The starting design was a 71-residue minibinder set against an acetyltransferase from Lactobacillales, with one of its strands lying along a strand of the target. Every structure and binding outcome described here was computed, and none was measured in an experiment.

Target sequence: MRDDVITIRKATAEDASEILAIYAPYVAETTISFEQQVLEVAEFATRITKTLPDYPYYVAQDNKQNILGYAYAGAYNSRVCYNLTAEISIYVKKDVAHRGVGTTLYEVLEEQLKRQHVVNLLSIIAVGNQQSEQFHIKQGFEQVGYFPHVGYKFDRWLDVIWMQKTLQTNLCYPGDFIPFSEF

Starting design: SDDLIDLDYDFDKLDESPAEVELVKSTARKAFKDPRAGNAVTRKLGKDIWQVRWKRYKSGRFKLIDVERIN

Computed backbone of the complex, before any changes:
């Protein structure tokens, strides 16, 4: 159906207000976000612009160009020896979550990161977020770590799991990392 | 205006159906009308993930420059 067309594009700073409107309920109401308070729009816009030189930051739009969700990657660690491992984040507007938006965002993000020679993807999830865990399992992630009481939100401790997906089957010849700005 | 949209691209290199070529052209026309689209969009068509790239000129011209299956 033509109304179900999902288009993925690079985010801009001008998207910050619309993206933050998707993110804010996750901050205020869930442990899916580890943030305790919702950022100002200008500060959120800075996160987008700081990400884009090196990593993809995508929005998914419907045929009326409304943003339905977003996804991005970032460095797992600032030390260069880790630069082939990226952490990913995906958020979907709650009232449209069953239209394949999250899966489409993930698939585009994964393919772009492969082109950048990223070898490993990580996702960090507070225990109890069953929908998030099942989403990552469906995409081929496996749990690789468990960290008891390392997060604190809503006046309680959070156990955290780390999930990993390795994008290459042959690890002998990884390429050098290619920044997103070169694409 | 449609006079500013240049879709003169060698689609024969894509080895795709006429319907897929028209989908790419439709995507580019929508992107011309959306200032937030920047220089590229990506669409999923079945299992394939297509990236469509263009250049915008100061004259207002919009030229399709690359169409690529990225998976």
């Amino acid at each position: 159906m033509r109304d179900d067309v999902i288009t993925i594009r690079k985010a801009t700073a001008e998207d910050a207000s619309e993206i933050l409107a998707i993110y804010a309920p996750y901050v205020a109401e869930t442990t899916i976000s580890f943030e305790q308070q919702v950022l100002e729009v200008a500060e959120f816009a800075t996160r987008i612009t700081k990400t884009l030189p090196d990593y993809p930051y995508y929005v998914a739009q419907d045929n009326k160009q409304n943003i339905l969700g977003y996804a991005y990657a970032g460095a797992y660690n600032s030390r260069v020896c880790y630069n082939l491992t990226a952490e990913i984040s995906i958020y979907v507007k709650k009232d449209v979550a069953h239209r394949g938006v999250g899966t489409t965002l993930y698939e585009v993000l994964e393919e772009q990161l492969k082109r950048q020679h990223v070898v490993n993807l990580l996702s960090i999830i507070a225990v109890g977020n069953q929908q998030s865990e099942q989403f990552h399992i469906k995409q081929g992630f496996e749990q690789v770590g468990y960290f008891p009481h390392v997060g604190y939100k809503f006046d309680r401790w959070l156990d955290v799991i780390w999930m990993q997906k390795t994008l290459q089957t042959n690890l002998c010849y990884p390429g050098d990392f290619i920044p997103f700005s070169e694409f | 205006s449609d006079d500013l949209i240049d879709l003169d691209y060698d689609f024969d290199k894509l080895d795709e159906s006429p319907a897929e070529v028209e989908l790419v052209k439709s995507t580019a026309r929508k992107a011309f009308k959306d200032p937030r689209a920047g220089n590229a969009v990506t669409r999923k068509l079945g299992k394939d993930i297509w990236q469509v790239r263009w250049k915008r000129y100061k004259s207002g011209r919009f030229k399709l420059i690359d169409v690529e299956r990225i998976n």

In the binder's first strand, T42 made a backbone-to-backbone hydrogen bond with target I8 and rested against target V108. Its neighbours V41 and R43 covered the target's V5 and T7, while binder K44 formed a salt bridge with target E107. From the preceding loop, binder R36 paired with the target's D15 and E18, though it also lay close to the positively charged target R9. Further along the binder, I49, Q51, E68, I70 and N71 met the target helix bearing E107, E111 and R115. Each mutant was compared with its parent, the best design up to that point.

N71D put an aspartate at the binder's C-terminus and was predicted to destabilize the complex severely. The asparagine had rested against target E111, and the mutant could not be placed reliably on the target. A negative side chain beside a glutamate suggests repulsion, although there was no trustworthy structure to confirm it.

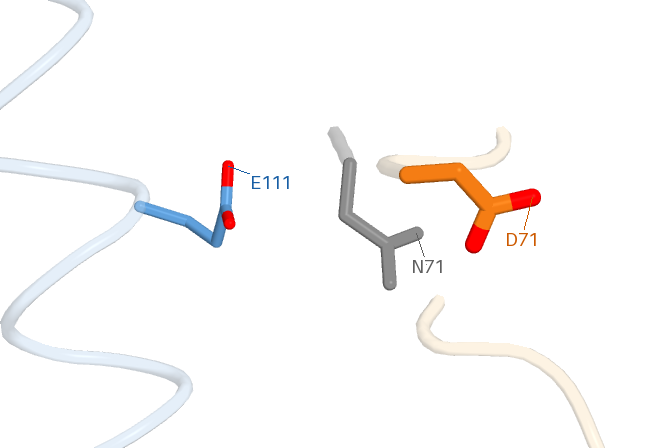
N71D laid onto the parent's pose near target E111, with the old side chain in gray, the new one in orange and the target residue in blue. Dashes in these pictures mark polar contacts in a single prediction; the discussion ignores those that don't recur across predictions.

With Q51D, in the second strand, the prediction was a far less stable complex. The glutamine had hydrogen bonded to target R115. Aspartate might seem a natural partner for arginine, but it is shorter and may have lacked the reach. The mutant had no dependable binding mode, so this remains a guess.

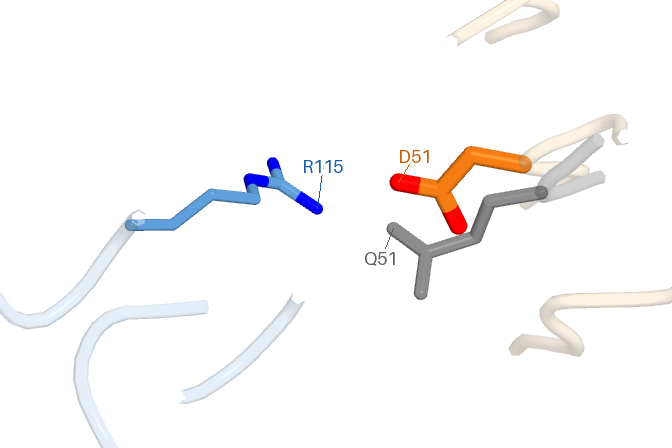
Q51D laid onto the parent's pose, with target R115.

D34N and A37M, made together in the loop before the first strand, were predicted to destabilize the complex greatly. Binder D34 had leaned on target Q65, and A37 had only grazed target R9. The pair removed a charge and added bulk, and the binder's position became uncertain. Neither change could be blamed alone, and the starting design remained the parent.

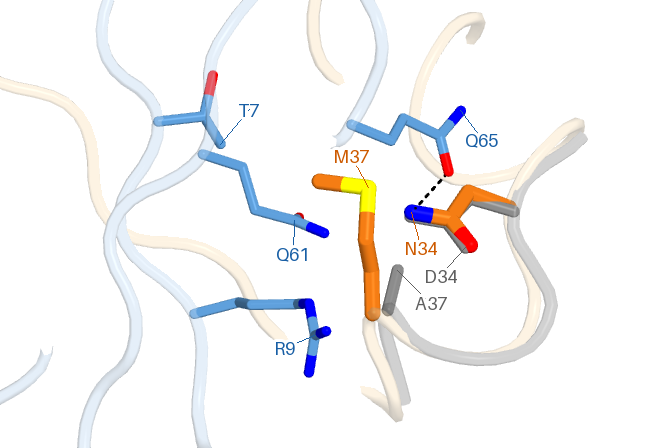
D34N and A37M, with target T7, R9, Q61 and Q65.

K30N, in the binder's first helix, was predicted to stabilize the complex and was carried forward. Lysine and asparagine alike only brushed target N63 and Q65. The gains lay nearby, where binder D34 formed a salt bridge with target R9 and a hydrogen bond with target Q61, although V41 lost its packing against target T7. The shorter, neutral side chain may have let the adjoining loop settle more favorably.

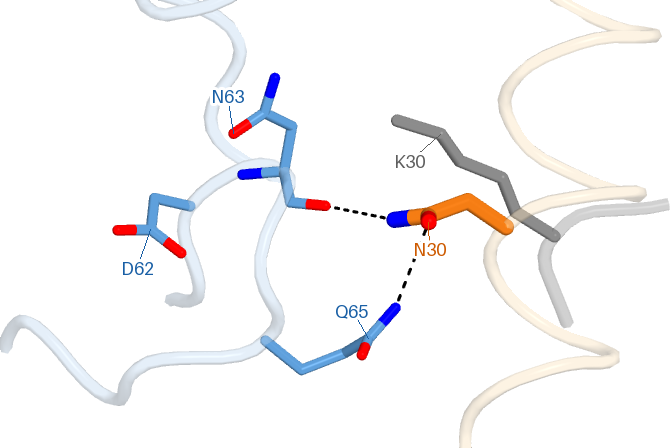
K30N beside target D62, N63 and Q65.

Combining N30E with I70H, near the C-terminus, brought a large predicted loss of stability. The glutamate made only glancing contact with target M1, and the histidine gave up most of the isoleucine's contact with target E111. Binder N71 also left that glutamate, and target R9 lost both its salt bridge to D34 and its hydrogen bond to the backbone of R36. New contacts from binder V41 and R43 to target T7 apparently could not offset the loosening of both loops. The pair was dropped.

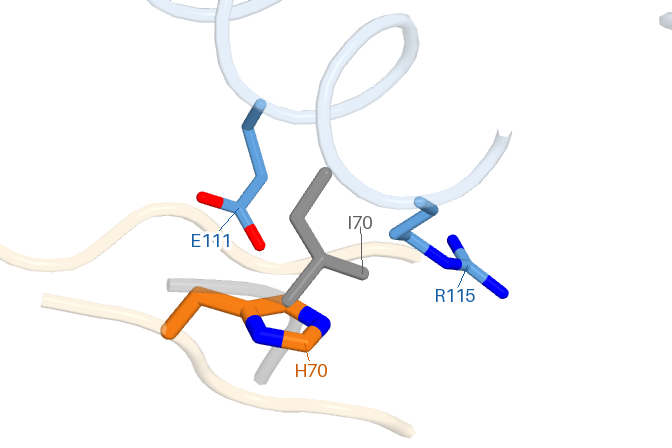
I70H near target E111 and R115.

I49L, in the second strand, gave a complex predicted to be more stable, and this mutant became the parent. Isoleucine had packed against target E107, whereas leucine reached target V108 as well. The two are the same size, but leucine branches farther from the backbone, which probably fitted this helix surface better. Binder V41 also returned to target T7, I70 settled against target R115, and binder R53 no longer held its positive charge near that arginine.

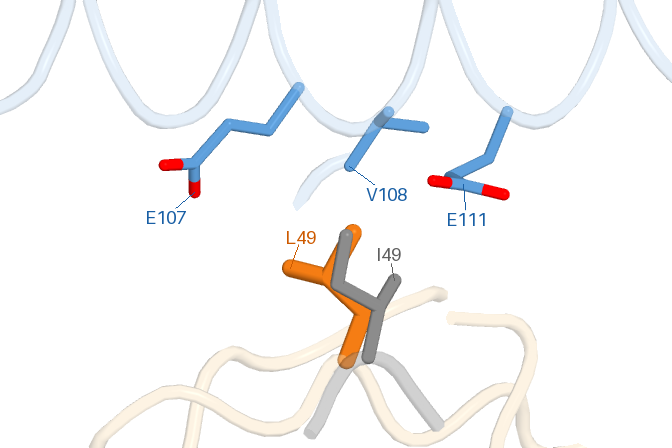
I49L with target E107, V108 and E111.

E16L in a loop and R43F in the first strand were together predicted to stabilize the complex, and both were kept. Position 16 had no consistent contact with the target before or after. At position 43, arginine had lain across target V5 and T7, and phenylalanine lay on T7. Binder N30 gained a hydrogen bond to the backbone of target N63, while V41 and I70 lost their packing against target T7 and E111, respectively. An aromatic ring may suit this uncharged patch, but the contacts did not clearly explain the gain or show which change produced it.

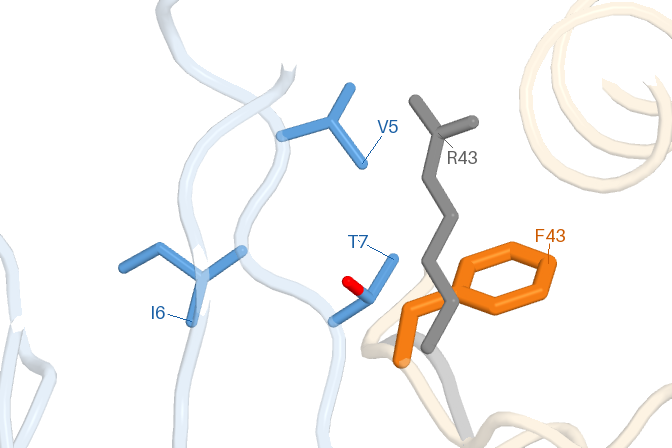
R43F alongside target V5, I6 and T7.

A mutant carrying L23I and F32V in the first helix, plus T42M in the first strand, was predicted to form a more stable complex and took over as parent. Position 23 still only skimmed the target, and position 32 stayed out of steady contact. Methionine kept the backbone hydrogen bond to target I8 and extended the side-chain packing from target V108 to I8 and Y58, while binder V41 regained target T7. A long nonpolar side chain on that hydrophobic patch was an appealing explanation, but the three changes had come as a set.

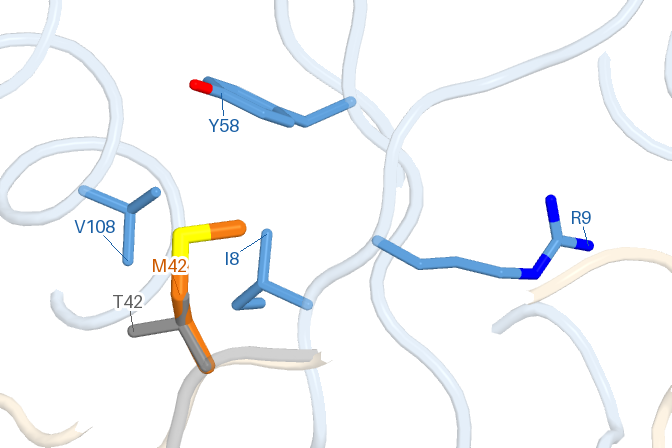
T42M with target I8, R9, Y58 and V108.

D34G with M42S left the predicted stability about where it was. Glycine surrendered the aspartate's salt bridge to target R9 and hydrogen bond to target Q61. Serine lost the packing against target I8 and Y58, but retained the backbone hydrogen bond and the contact with target V108. Binder R36 also shifted from target Q65 toward E14. The lost contacts seemed to matter less than their appearance suggested, and the parent stood.

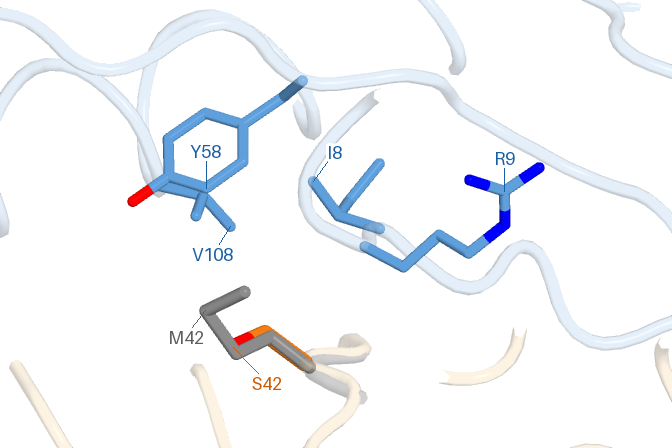
M42S from the double mutant, with target I8, R9, Y58 and V108.

D34N alone was predicted to neither stabilize nor destabilize the complex. Asparagine could not form the salt bridge with target R9, but it kept the hydrogen bond to target Q61 and added one to Q65. Binder R36 traded its hydrogen bond to the backbone of target Q65 for one to that of E14. The charge at position 34 thus looked dispensable here. That cast some suspicion on A37M in the earlier pair, although the parent then had been different.

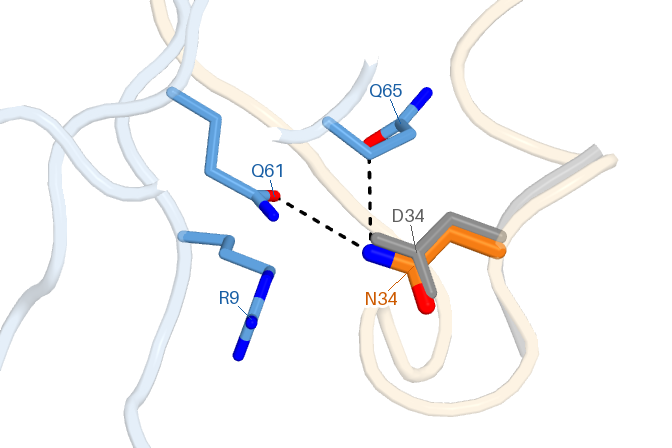
D34N near target R9, Q61 and Q65.

On its own, M42S made no appreciable difference to the predicted stability. Serine again held the backbone hydrogen bond to target I8 and touched target V108, without methionine's wider packing. Threonine, methionine and serine all shared those contacts, so the strand pairing probably mattered more than side-chain size. Methionine's extra reach could not be assumed to explain the triple mutant's gain.

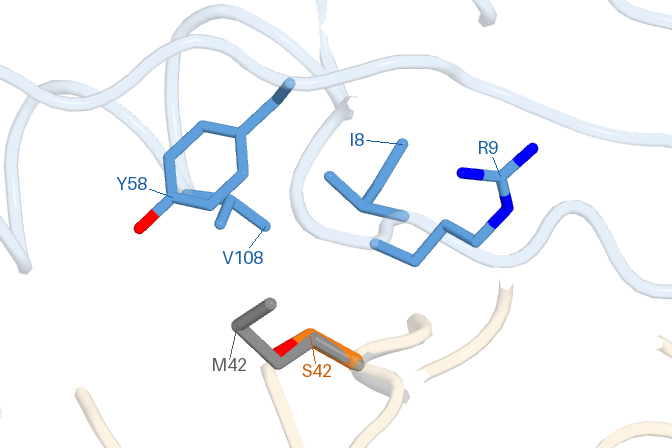
M42S as a single change, with target I8, R9, Y58 and V108.

E68D shortened an acidic side chain in the third strand, with an essentially neutral predicted effect. Glutamate had formed a salt bridge with target R115, and aspartate made no lasting contact. Salt bridges on a protein surface often contribute little because water solvates the separated charges well, which may have been the case here.

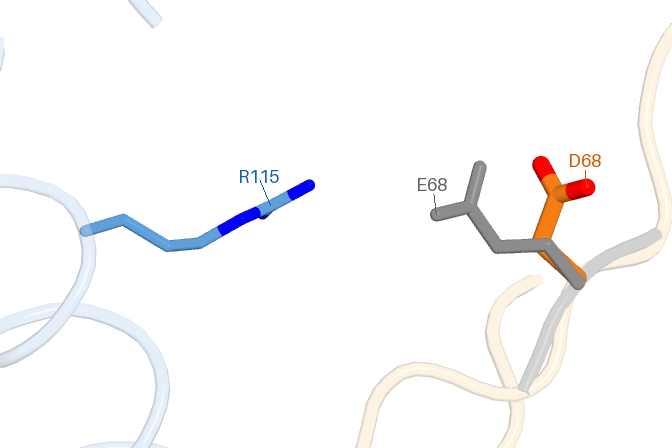
E68D with target R115.

L49G, in the second strand, was predicted to destabilize the complex sharply. Leucine had covered target E107 and V108, and glycine had no side chain to put in its place. No other contacts were gained or lost, which pointed to this packing as a main support of the interface. Glycine also favors strands poorly, so a less stable binder fold may have contributed. The leucine stayed.

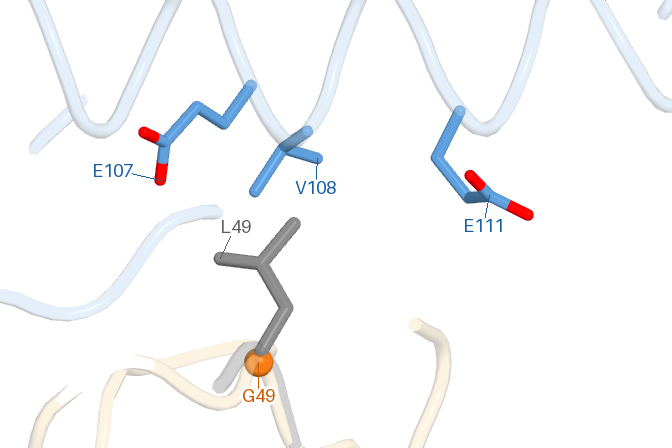
L49G with target E107, V108 and E111.

After N30R in the first helix, the complex was predicted to be about as stable as the parent's. Asparagine had hydrogen bonded to target Q65 and to the backbone of target N63. Arginine lost the latter bond, but still lay against N63 and bonded to Q65 through its own backbone. Since a long, positive side chain was tolerated, the earlier benefit of K30N was hard to attribute simply to removing charge or length.

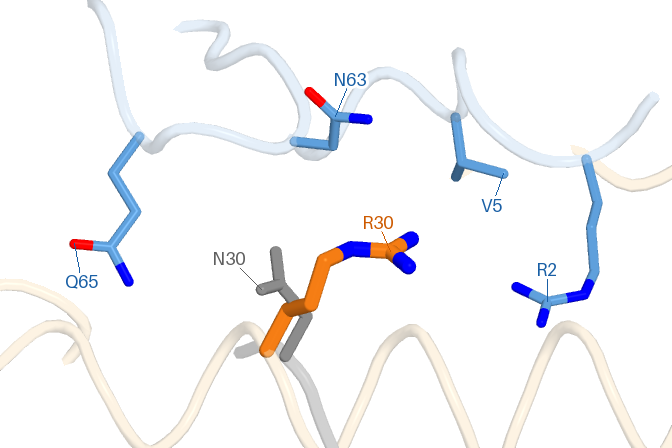
N30R among target R2, V5, N63 and Q65.

K44F in the first strand and I70E near the C-terminus were jointly predicted to destabilize the complex. Phenylalanine spread over target T104, E107 and V108, but sacrificed the lysine's salt bridge to E107. Glutamate replaced the isoleucine's packing against target R115 with a salt bridge. Elsewhere, binder L49 came off target E107 and D34 lost its salt bridge to target R9, although the backbone of binder R36 gained a hydrogen bond to that arginine. The ring may have crowded L49, but neither change was tested alone, and neither was kept.

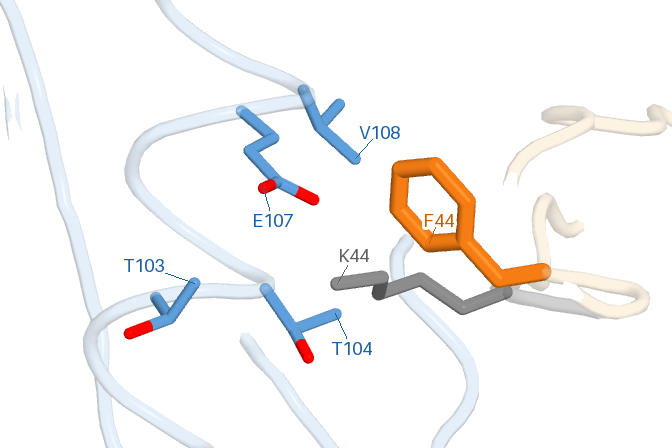
K44F with target T103, T104, E107 and V108.

A40S added a hydroxyl group to the first strand and left the predicted stability much the same. Both alanine and serine had only fleeting contact with target R9, so the new group apparently found no useful partner.

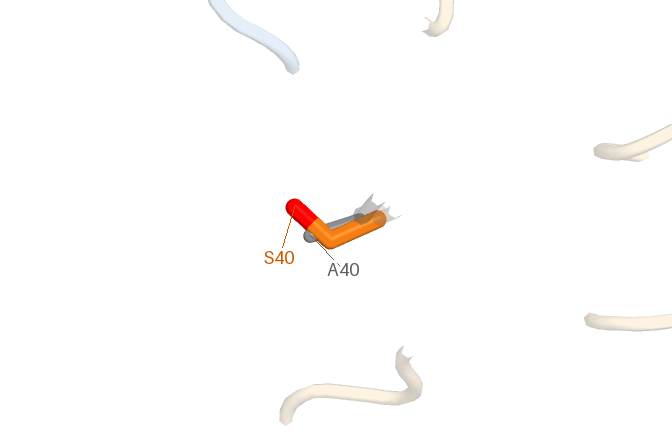
A40S, with no target residue close enough to be drawn.

Pairing T27I in the first helix with R36W in the following loop was predicted to have little net effect on the complex. Isoleucine packed against target V5, which threonine had scarcely reached. Tryptophan rested on target E14, giving up the arginine's salt bridges to target D15 and E18 and its hydrogen bond to the backbone of Q65, but also removing a positive charge from beside target R9. Binder V41 lost its hold on target T7. Gains and losses may have cancelled, and the parent was retained.

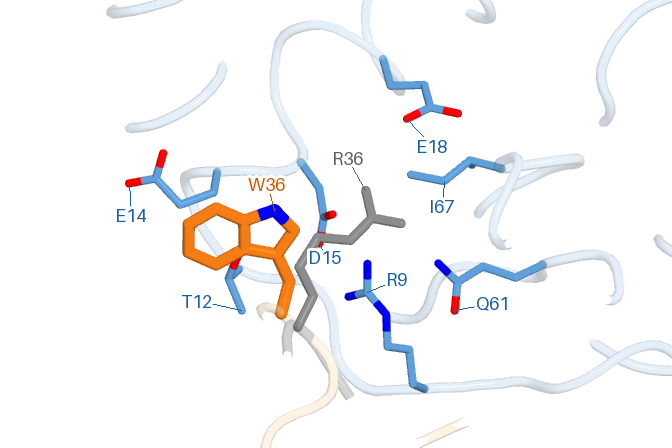
R36W with nearby target residues, including R9, E14, D15 and E18.

R36K preserved the positive charge in that loop, and the predicted stability held about level. Lysine kept the salt bridge to target D15 and remained near target R9, but no longer packed against it or bonded to target E18 and Q65. Arginine's fuller network did not appear to be necessary.

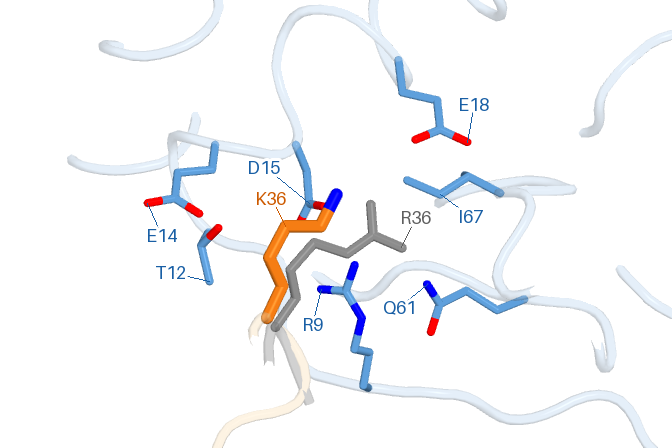
R36K with nearby target residues, including R9, D15 and E18.

The best design overall was the parent that emerged from the triple mutant. It carried E16L, L23I, K30N, F32V, T42M, R43F and I49L, and was predicted to form a far more stable complex than the starting design. Its interface was modelled with confidence, and in that structure binder F43 rested on target V5.

Best design: SDDLIDLDYDFDKLDLSPAEVEIVKSTARNAVKDPRAGNAVMFKLGKDLWQVRWKRYKSGRFKLIDVERIN

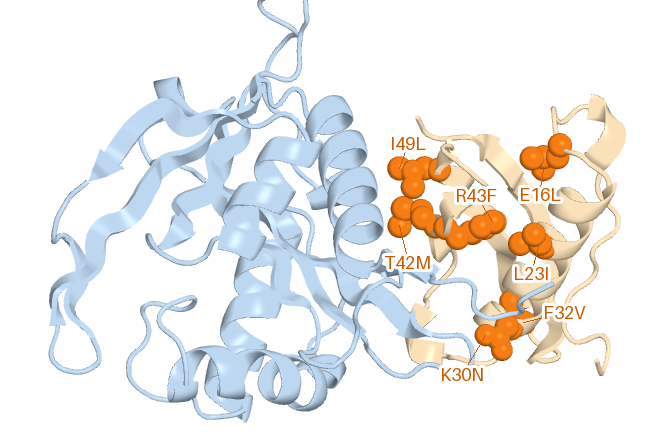
The whole complex, with the target in pale blue, the binder in pale orange and the side chains that differ from the start as orange spheres.

Against this target, the predictions favored a binder that paired its first strand with target I8 and packed closely against target E107 and V108. The clearest side-chain preference was at binder position 49, where leucine beat isoleucine and glycine was very costly. Position 42 supplied the backbone pairing and did as well with serine as with methionine. At position 30, by target N63 and Q65, asparagine was preferred to lysine, and arginine later matched it. Phenylalanine at 43, lysine at 44 and isoleucine at 70 belonged to the favored combination, though the evidence for each came from paired changes.

The salt bridges from binder positions 34, 36 and 68 could be trimmed or lost with little predicted cost in the best design. What the predictions advised against was stripping the side chain from position 49, placing aspartate at 51 or 71, where neutral amides had faced target R115 and E111, and the pairs D34N with A37M, N30E with I70H, and K44F with I70E.